Mutating a minibinder against a DUF3575 protein

The target was a DUF3575 domain-containing protein from Flavobacteriaceae.

Target sequence: MKKILLLFFVCTSSIINAQQEQDSDETKQELKFNLAMSIAGVPELTYEYFLEDNSSVGASIAIGLENAEDMSLRFILSPYYRLFFGKKKNAGFFIEANSAIATYRDIYNRYEYYYDDNGEYREDSISVYDKKTTNFGLGAAVGFKLLTRNNYIGEIYAGAGRLFGDSNDIEVYPRVGITIGKRF

Starting binder sequence: SFKRFLKFILHLSKRLIIVIRYLIDYLKNNDHSEAGKRAVEILETGLKIVQIVKEITEELLAALN

In silico complex, binder last:
Amino acid sequence: MKKILLLFFVCTSSIINAQQEQDSDETKQELKFNLAMSIAGVPELTYEYFLEDNSSVGASIAIGLENAEDMSLRFILSPYYRLFFGKKKNAGFFIEANSAIATYRDIYNRYEYYYDDNGEYREDSISVYDKKTTNFGLGAAVGFKLLTRNNYIGEIYAGAGRLFGDSNDIEVYPRVGITIGKRF
Amino acid sequence: SFKRFLKFILHLSKRLIIVIRYLIDYLKNNDHSEAGKRAVEILETGLKIVQIVKEITEELLAALN
Repeated sequence: MKKILLLFFVCTSSIINAQQEQDSDETKQELKFNLAMSIAGVPELTYEYFLEDNSSVGASIAIGLENAEDMSLRFILSPYYRLFFGKKKNAGFFIEANSAIATYRDIYNRYEYYYDDNGEYREDSISVYDKKTTNFGLGAAVGFKLLTRNNYIGEIYAGAGRLFGDSNDIEVYPRVGITIGKRF
Repeated sequence: SFKRFLKFILHLSKRLIIVIRYLIDYLKNNDHSEAGKRAVEILETGLKIVQIVKEITEELLAALN
């Protein structure tokens, strides 16, 4: 956790320094922080690069900081592509196609059953089985990006995707956000 | 499973409700400007939406049990 916070700080500092060389004239990229995911215990940072005035690519990385039973999500890396339908450059209503590499943690008890030297039946709990599973997924989202004249941005978006694996069940990952960020 | 996704949505919605209520109370007590009043209106609308999401998620989880 401390190393992750340090990496976040270093990345943020590097982008801020690069931004100072560009006036507010023509921006090409954004750095964003997801407040909603952070409130959920899964802080998320996003970098977005503008391809055209109405399209962009980016990647989001989120790391689960909590080990609660209802918080099995440990890691998502989500590259994405967005199309914008607003009047301002890379802003307004957007649709998003995304993919994900997501890691979930499952905790199981394993029990071993055997007969001891006296022929007595015994049950031992070996330990809590801690398994992390990483799967690839594809998804979509829709949302809205607001741009201020000082190149600050705010977003709200919602979506989801399907993870592919060897499970018989449909696995779904979230793509939700209330973000703040800066364009440069 | 789909239950894992719904549990995450429920977890998020519960925490969002707490944070939004705190912000509403803070702004009502400490910011009487027109901007503050508009922010409260937006937050109250957001709170209603998140409460509906929470309720739907709870019903879906109950139906899957």

All structures were generated by a model, and all binding effects were predicted from them, not measured.

The first mutant changed the binder's phenylalanine 2 to isoleucine. Phe2 sat in the loop before the first helix and only grazed the target's Ile170 and Val172. Predicted binding improved, and this mutant became the baseline, the design on which further mutations were made and judged. Ile2 brushed the same residues just as lightly, so the contacts did not explain the gain.

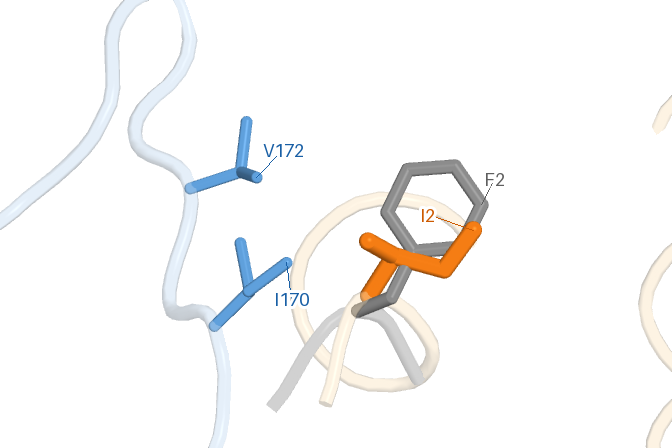
Phenylalanine 2 to isoleucine near target Ile170 and Val172, with the old side chain gray, the new one orange and target residues blue. In every panel, a dashed line is a polar contact in that particular model; the text goes by what most predictions agree on, which may be fewer bonds.

In the binder's first helix, arginine 15 was changed to tryptophan. Arg15 lay against the target's Ile39 and Ala40, hydrogen-bonded to the Ile39 backbone and formed a salt bridge with Glu66. Computed binding went down sharply, and the baseline stood. The mutant could not be placed reliably on the target. Tryptophan has no charge to pair with a glutamate, and its rigid rings probably could not follow the path of arginine's flexible chain.

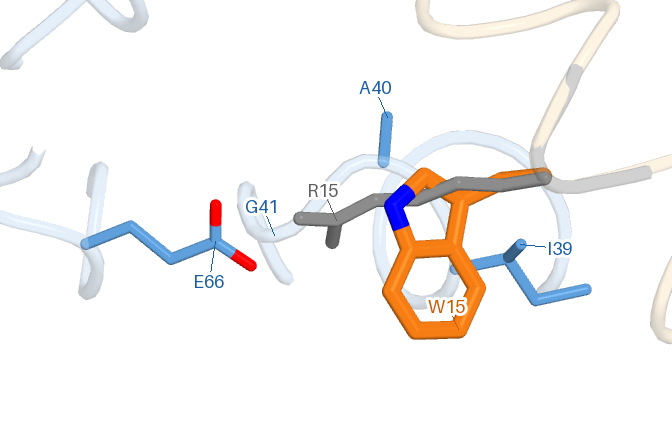
Arginine 15 to tryptophan, overlaid on the earlier pose, with target Ile39, Ala40, Gly41 and Glu66.

The next mutation was phenylalanine 5 to leucine, near the start of the same helix. The Phe5 ring nestled among the target's Ala160, Val172, Tyr173 and Pro174. The change was computed to be strongly unfavorable and was dropped. Leu5 still reached Val172 and Pro174 but lost Ala160 and Tyr173. Hydrophobic character alone was apparently not enough, since a smaller side chain left part of this patch uncovered.

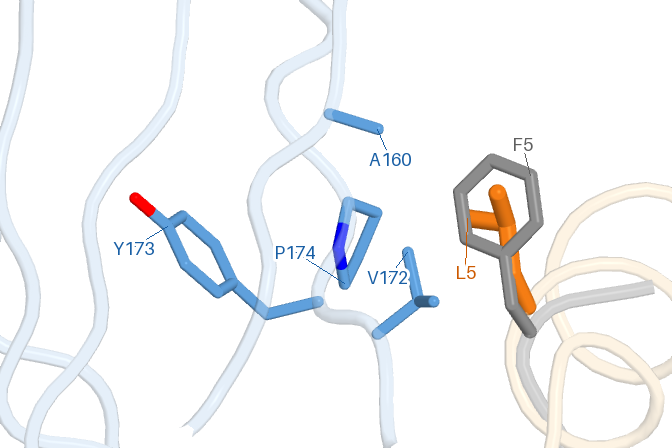
Phenylalanine 5 to leucine, with target Ala160, Val172, Tyr173 and Pro174.

Histidine 11 to tryptophan altered a first-helix residue that rested on the target's Ala40 and hydrogen-bonded to its backbone. Predicted binding was greatly reduced, so histidine stayed. No dependable bound arrangement emerged, leaving no new contacts to inspect. Tryptophan can also donate a hydrogen bond, but its larger ring system may not have fitted with the donor pointing toward that backbone.

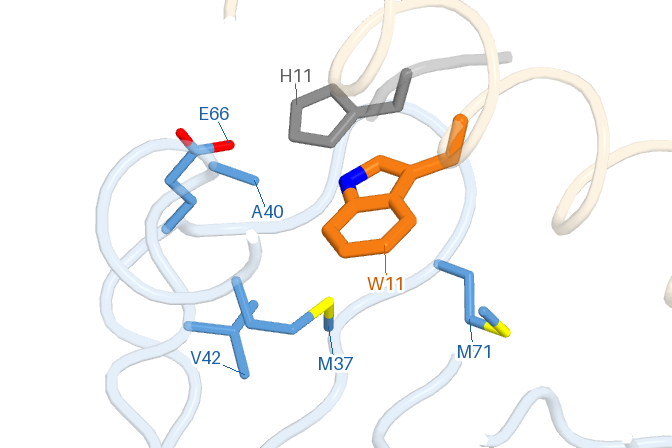
Histidine 11 to tryptophan, with target Met37, Ala40, Val42, Glu66 and Met71.

Histidine 11 to arginine replaced the same partner of the target's Ala40. Computed binding went up, and Arg11 joined Ile2 in the baseline. The arginine kept the hydrogen bond to the Ala40 backbone, formed salt bridges with the target's Glu66 and Asp70, and lay against Asp70 and Met71. Elsewhere, binder Arg15 lost its packing against target Ala40, and binder Leu16 against target Ile39. A long, flexible, positive side chain probably suited this spot because it could preserve the backbone bond while reaching nearby acidic groups, which tryptophan had no charge to complement.

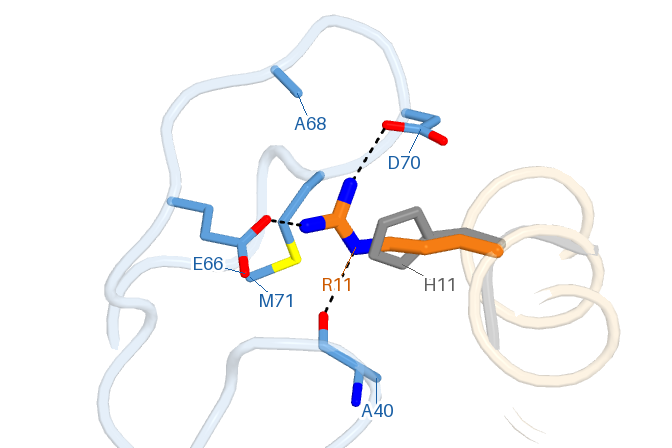
Histidine 11 to arginine, with target Ala40, Glu66, Ala68, Asp70 and Met71.

In the binder's second helix, leucine 60 was changed to glutamine. Leu60 had no lasting contact with the target. The mutation was expected to help binding and was carried forward with Ile2 and Arg11. Gln60 made no persistent contact either, so the interface offered no explanation. A polar side chain here may have suited the binder's own fold or surface, though that was only conjecture.

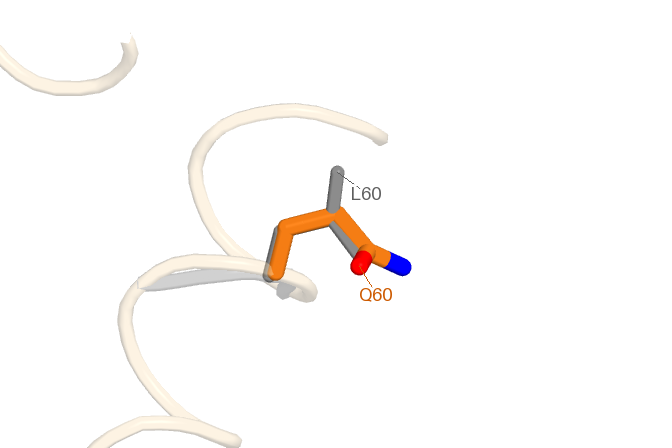
Leucine 60 to glutamine, with no target residue near enough to draw.

Phenylalanine 5 to tryptophan changed the binder ring that sat against the target's Ala160, Val172, Tyr173 and Pro174. Predicted binding fell steeply, and Phe5 was retained. The model found no convincing placement for this mutant. Together with the leucine result, this suggested a site selective for size and shape, with leucine covering too little and tryptophan perhaps demanding too much room.

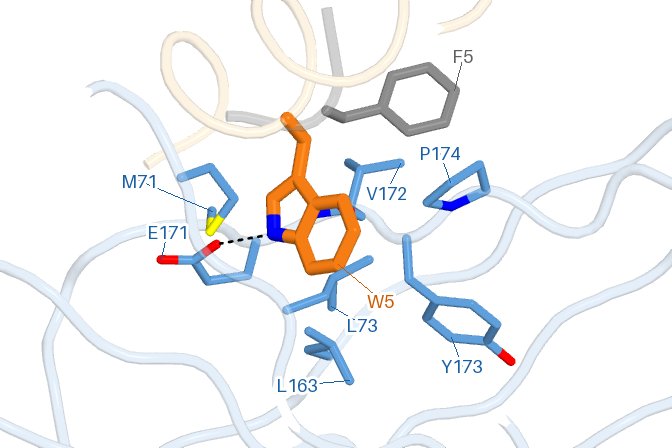
Phenylalanine 5 to tryptophan, with target Met71, Leu73, Leu163, Glu171, Val172, Tyr173 and Pro174.

At the binder's amino terminus, serine 1 was changed to methionine. In the baseline, the backbone of Ser1 hydrogen-bonded to the backbone of the target's Ile170. This mutation was expected to hurt binding badly and was not kept. Yet Met1 preserved that bond, leaned on the target's Asp169 and added a backbone hydrogen bond to Glu171. The contacts did not account for the loss, a reminder that added contacts need not mean better predicted binding.

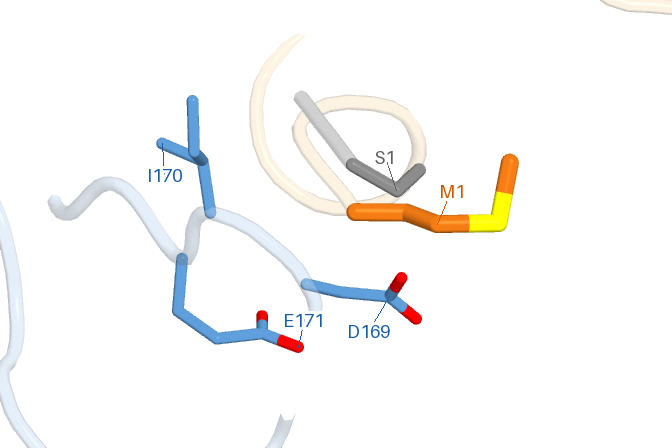
Serine 1 to methionine, with target Asp169, Ile170 and Glu171.

Serine 1 to arginine put a positive side chain on the same residue, whose backbone had bonded to the target's Ile170. Computed binding dropped a long way, leaving the baseline as it was. Arg1 touched the target's Asp169 without forming a salt bridge, and the Ile170 bond disappeared. Because methionine had kept that bond and also fared poorly, a likelier shared cause was that long side chains were hard to accommodate at this terminus.

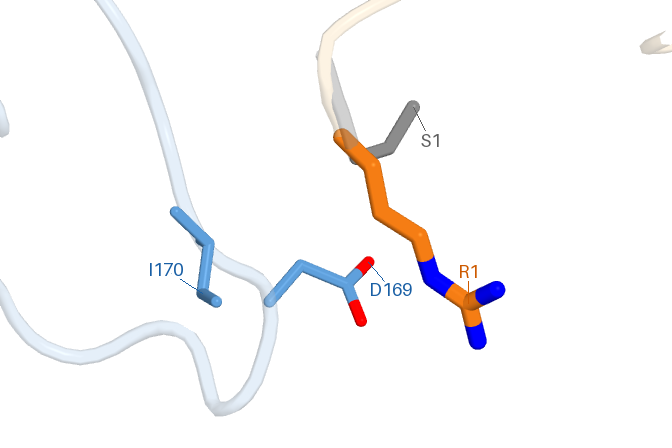
Serine 1 to arginine, with target Asp169 and Ile170.

Isoleucine 2 to leucine moved a branch point in the binder side chain that skimmed the target's Ile170 and Val172. Predicted binding was essentially unchanged, and Ile2 remained. Leu2 settled more firmly against Val172, to no evident benefit. The position seemed to accept either of these aliphatic side chains, which share the same size and much the same chemistry.

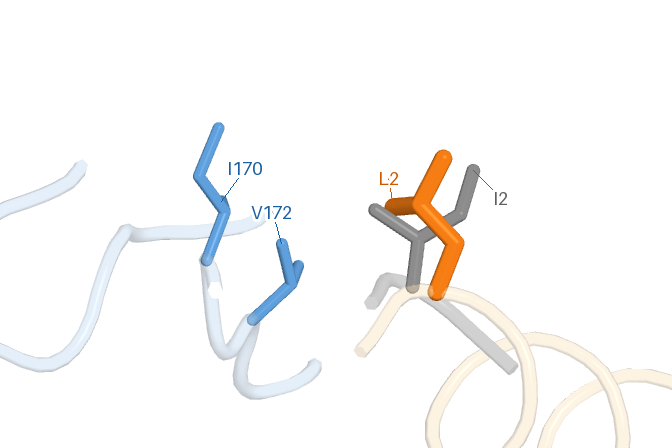
Isoleucine 2 to leucine, with target Ile170 and Val172.

Isoleucine 2 to phenylalanine restored the starting residue where Ile2 had lightly met the target's Ile170 and Val172. The reversal was computed to be unfavorable, in agreement with the first mutant, and was discarded. The backbone of Phe2 now hydrogen-bonded to the Ile170 backbone, while the binder's Ser1 lost its own bond there. The ring may have shifted the terminal loop in a way that isoleucine and leucine did not.

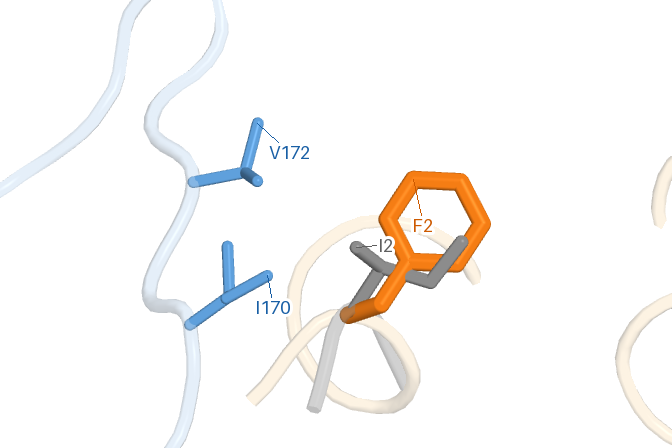
Isoleucine 2 to phenylalanine, with target Ile170 and Val172.

Arginine 15 to aspartate reversed a charge on the binder's first helix. Arg15 ran along the target's Ile39, bonded to its backbone and paired with Glu66. Predicted binding was severely reduced, so arginine was kept. The mutant had no trustworthy position on the target. Aspartate was probably too short to replace the packing, could not donate the side-chain hydrogen bond, and would have brought negative charge toward Glu66.

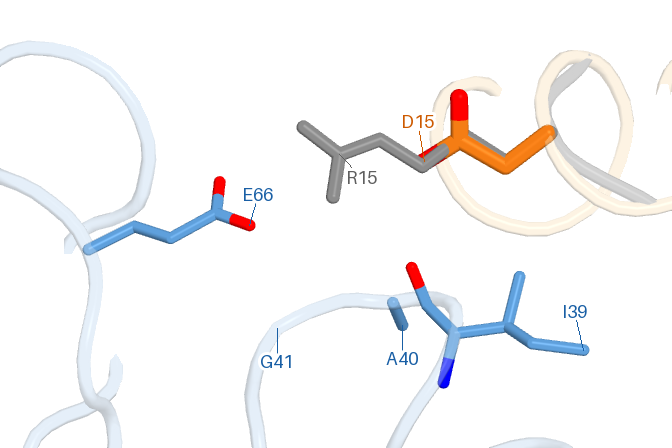
Arginine 15 to aspartate, overlaid on the earlier pose, with target Ile39, Ala40, Gly41 and Glu66.

Leucine 12 to isoleucine reshaped a first-helix side chain seated on the target's Ala36 and Ala40. Computed binding went down, and Leu12 stayed. Ile12 made only glancing contact with the target's Ala36, Met37, Ile39, Ala40 and Val176. Its neighbors adjusted as well: binder Phe8, Arg11 and Leu16 gained packing against target Val42, Ala40 and Ile39, respectively, while binder Val19 lost Ile39. Isoleucine branches closer to the backbone, which probably kept it from fitting snugly over the small alanines. Thus isomers that seemed interchangeable at position 2 were not so here.

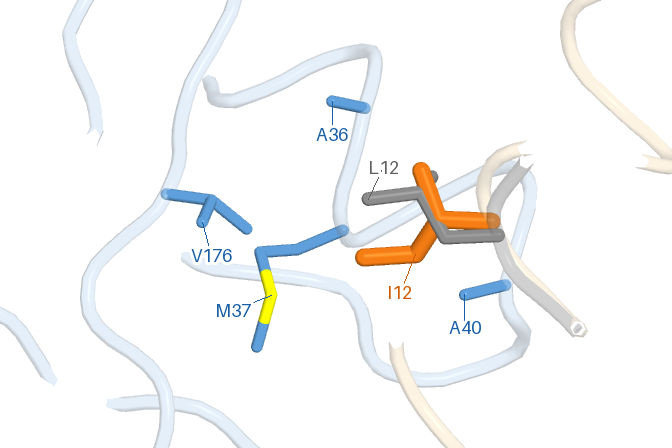
Leucine 12 to isoleucine, with target Ala36, Met37, Ala40 and Val176.

Glutamate 59 to lysine reversed a charge on the binder's second helix, where Glu59 had no sustained contact with the target. Computed binding stayed about level, and the mutation was not adopted. Lys59 likewise found no regular partner on the target, so its charge was probably too remote from the interface to matter.

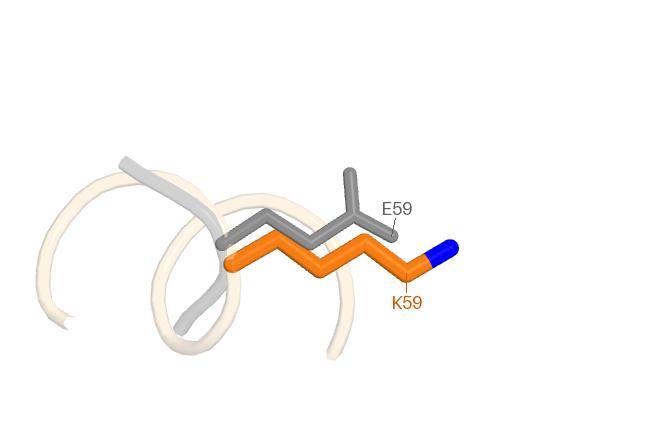
Glutamate 59 to lysine, with no target residue near enough to draw.

Arginine 15 to valine placed a small hydrophobic residue where the binder had engaged the target's Ile39, by packing and a hydrogen bond, and Glu66, by a salt bridge. The change was computed to be highly unfavorable and was set aside. How this mutant would sit on the target was left uncertain. With aromatic, acidic and small aliphatic replacements all faring poorly, the position appeared to depend on arginine's combination of reach, positive charge and hydrogen bonding.

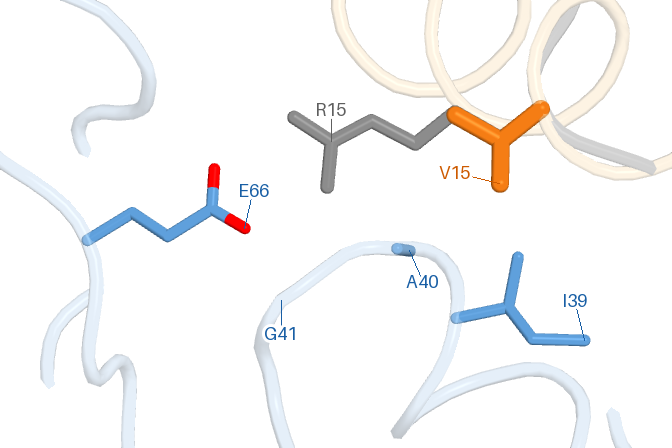
Arginine 15 to valine, overlaid on the earlier pose, with target Ile39, Ala40, Gly41 and Glu66.

Early in the binder's first helix, arginine 4 was changed to leucine. Arg4 rested against the target's Tyr104 and formed salt bridges with Asp106 and Glu171. A large loss of binding was predicted, and the baseline held. Leu4 gave up all those partners and touched the target's Ile170 instead. That hydrophobic contact was probably poor compensation for losing a positive group beside an aromatic ring and between acidic residues.

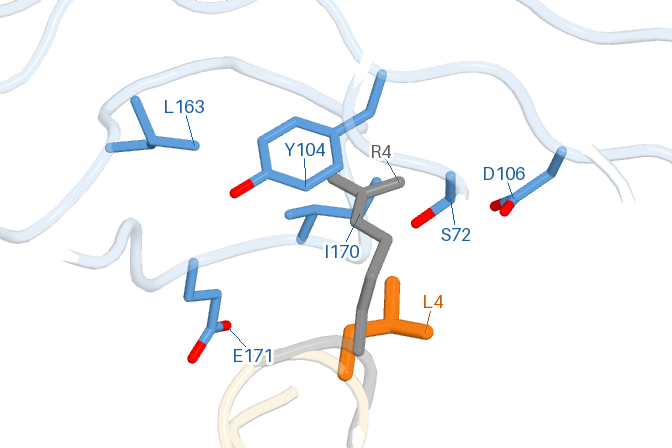
Arginine 4 to leucine, with target Ser72, Tyr104, Asp106, Leu163, Ile170 and Glu171.

Phenylalanine 8 to tryptophan enlarged a first-helix ring that lay among the target's Met37, Ala40, Met71 and Pro174. The mutation was expected to hurt binding greatly, and Phe8 was retained. The modelled complex was too uncertain for its contacts to be read. Phe8 had bridged separate stretches of the target chain, and the space between them may have been too tight for tryptophan.

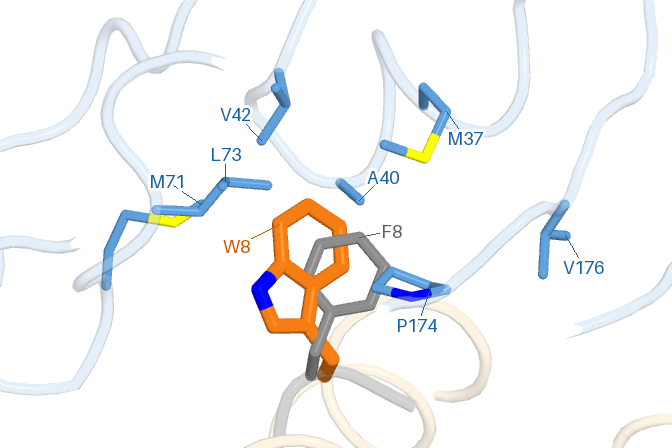
Phenylalanine 8 to tryptophan, with target Met37, Ala40, Val42, Met71, Leu73, Pro174 and Val176.

Phenylalanine 8 to leucine put a smaller side chain where the ring had met the target's Met37, Ala40, Met71 and Pro174. Computed binding went far down, and the baseline again stood. This mutant also lacked a reliable bound structure. Leucine probably underfilled the hydrophobic site, so that, as at position 5, phenylalanine seemed to fit better than either a larger or a smaller substitute.

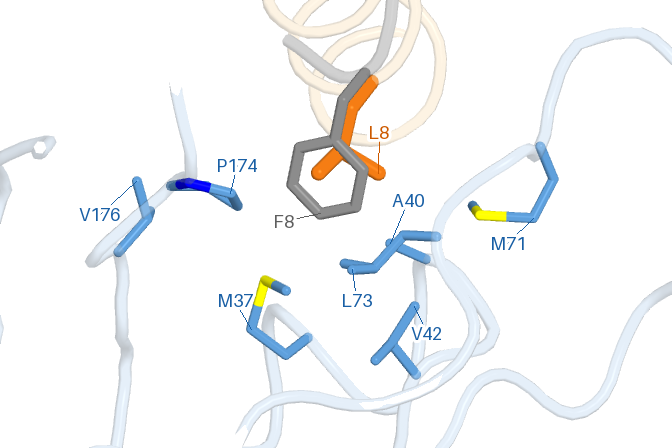
Phenylalanine 8 to leucine, with target Met37, Ala40, Val42, Met71, Leu73, Pro174 and Val176.

The best design combined phenylalanine 2 to isoleucine, histidine 11 to arginine and leucine 60 to glutamine. Its predicted binding was greatly improved over the start, and its interface was modelled with confidence.

Final binder sequence: SIKRFLKFILRLSKRLIIVIRYLIDYLKNNDHSEAGKRAVEILETGLKIVQIVKEITEEQLAALN

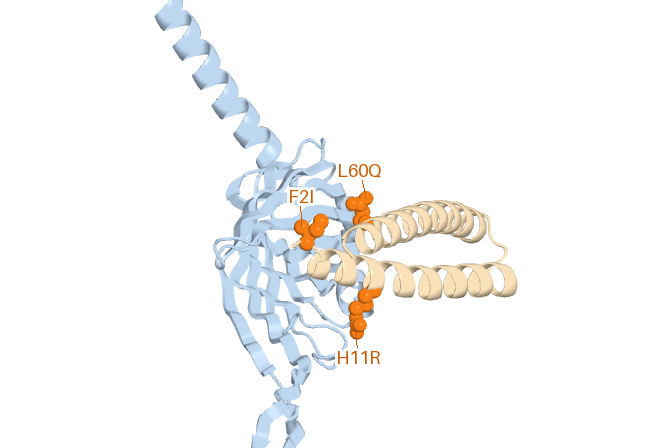
The whole final complex, with the target pale blue, the binder pale orange and the side chains that differ from the start shown as orange spheres.

The predictions favored a binder that presented one helical face, with closely fitted hydrophobic residues flanked by arginines. Binder Phe5 covered the target's Ala160, Val172, Tyr173 and Pro174, and binder Phe8 sat among the target's Met37, Ala40, Met71 and Pro174. Binder Leu12 fitted over target Ala36 and Ala40. Binder Val19 extended this face to target Ile39, although it was never varied.

Around that core, the predictions favored long, positive side chains facing the target's acidic residues. Binder Arg4 paired with target Asp106 and Glu171, while binder Arg11 and Arg15 both paired with target Glu66. In the final model these last two also hydrogen-bonded to the target's backbone, Arg11 at Ala40 and Asp70, and Arg15 at Ile39. Elsewhere in the binder, the preferred choices were serine at position 1, isoleucine or leucine at 2 and, for unexplained reasons, glutamine at 60.

The binder changes to avoid, by these predictions, were long side chains at position 1, phenylalanine at 2, leucine or tryptophan at 5 or 8, tryptophan at 11, isoleucine at 12, and uncharged or acidic replacements for Arg15, along with leucine in place of Arg4.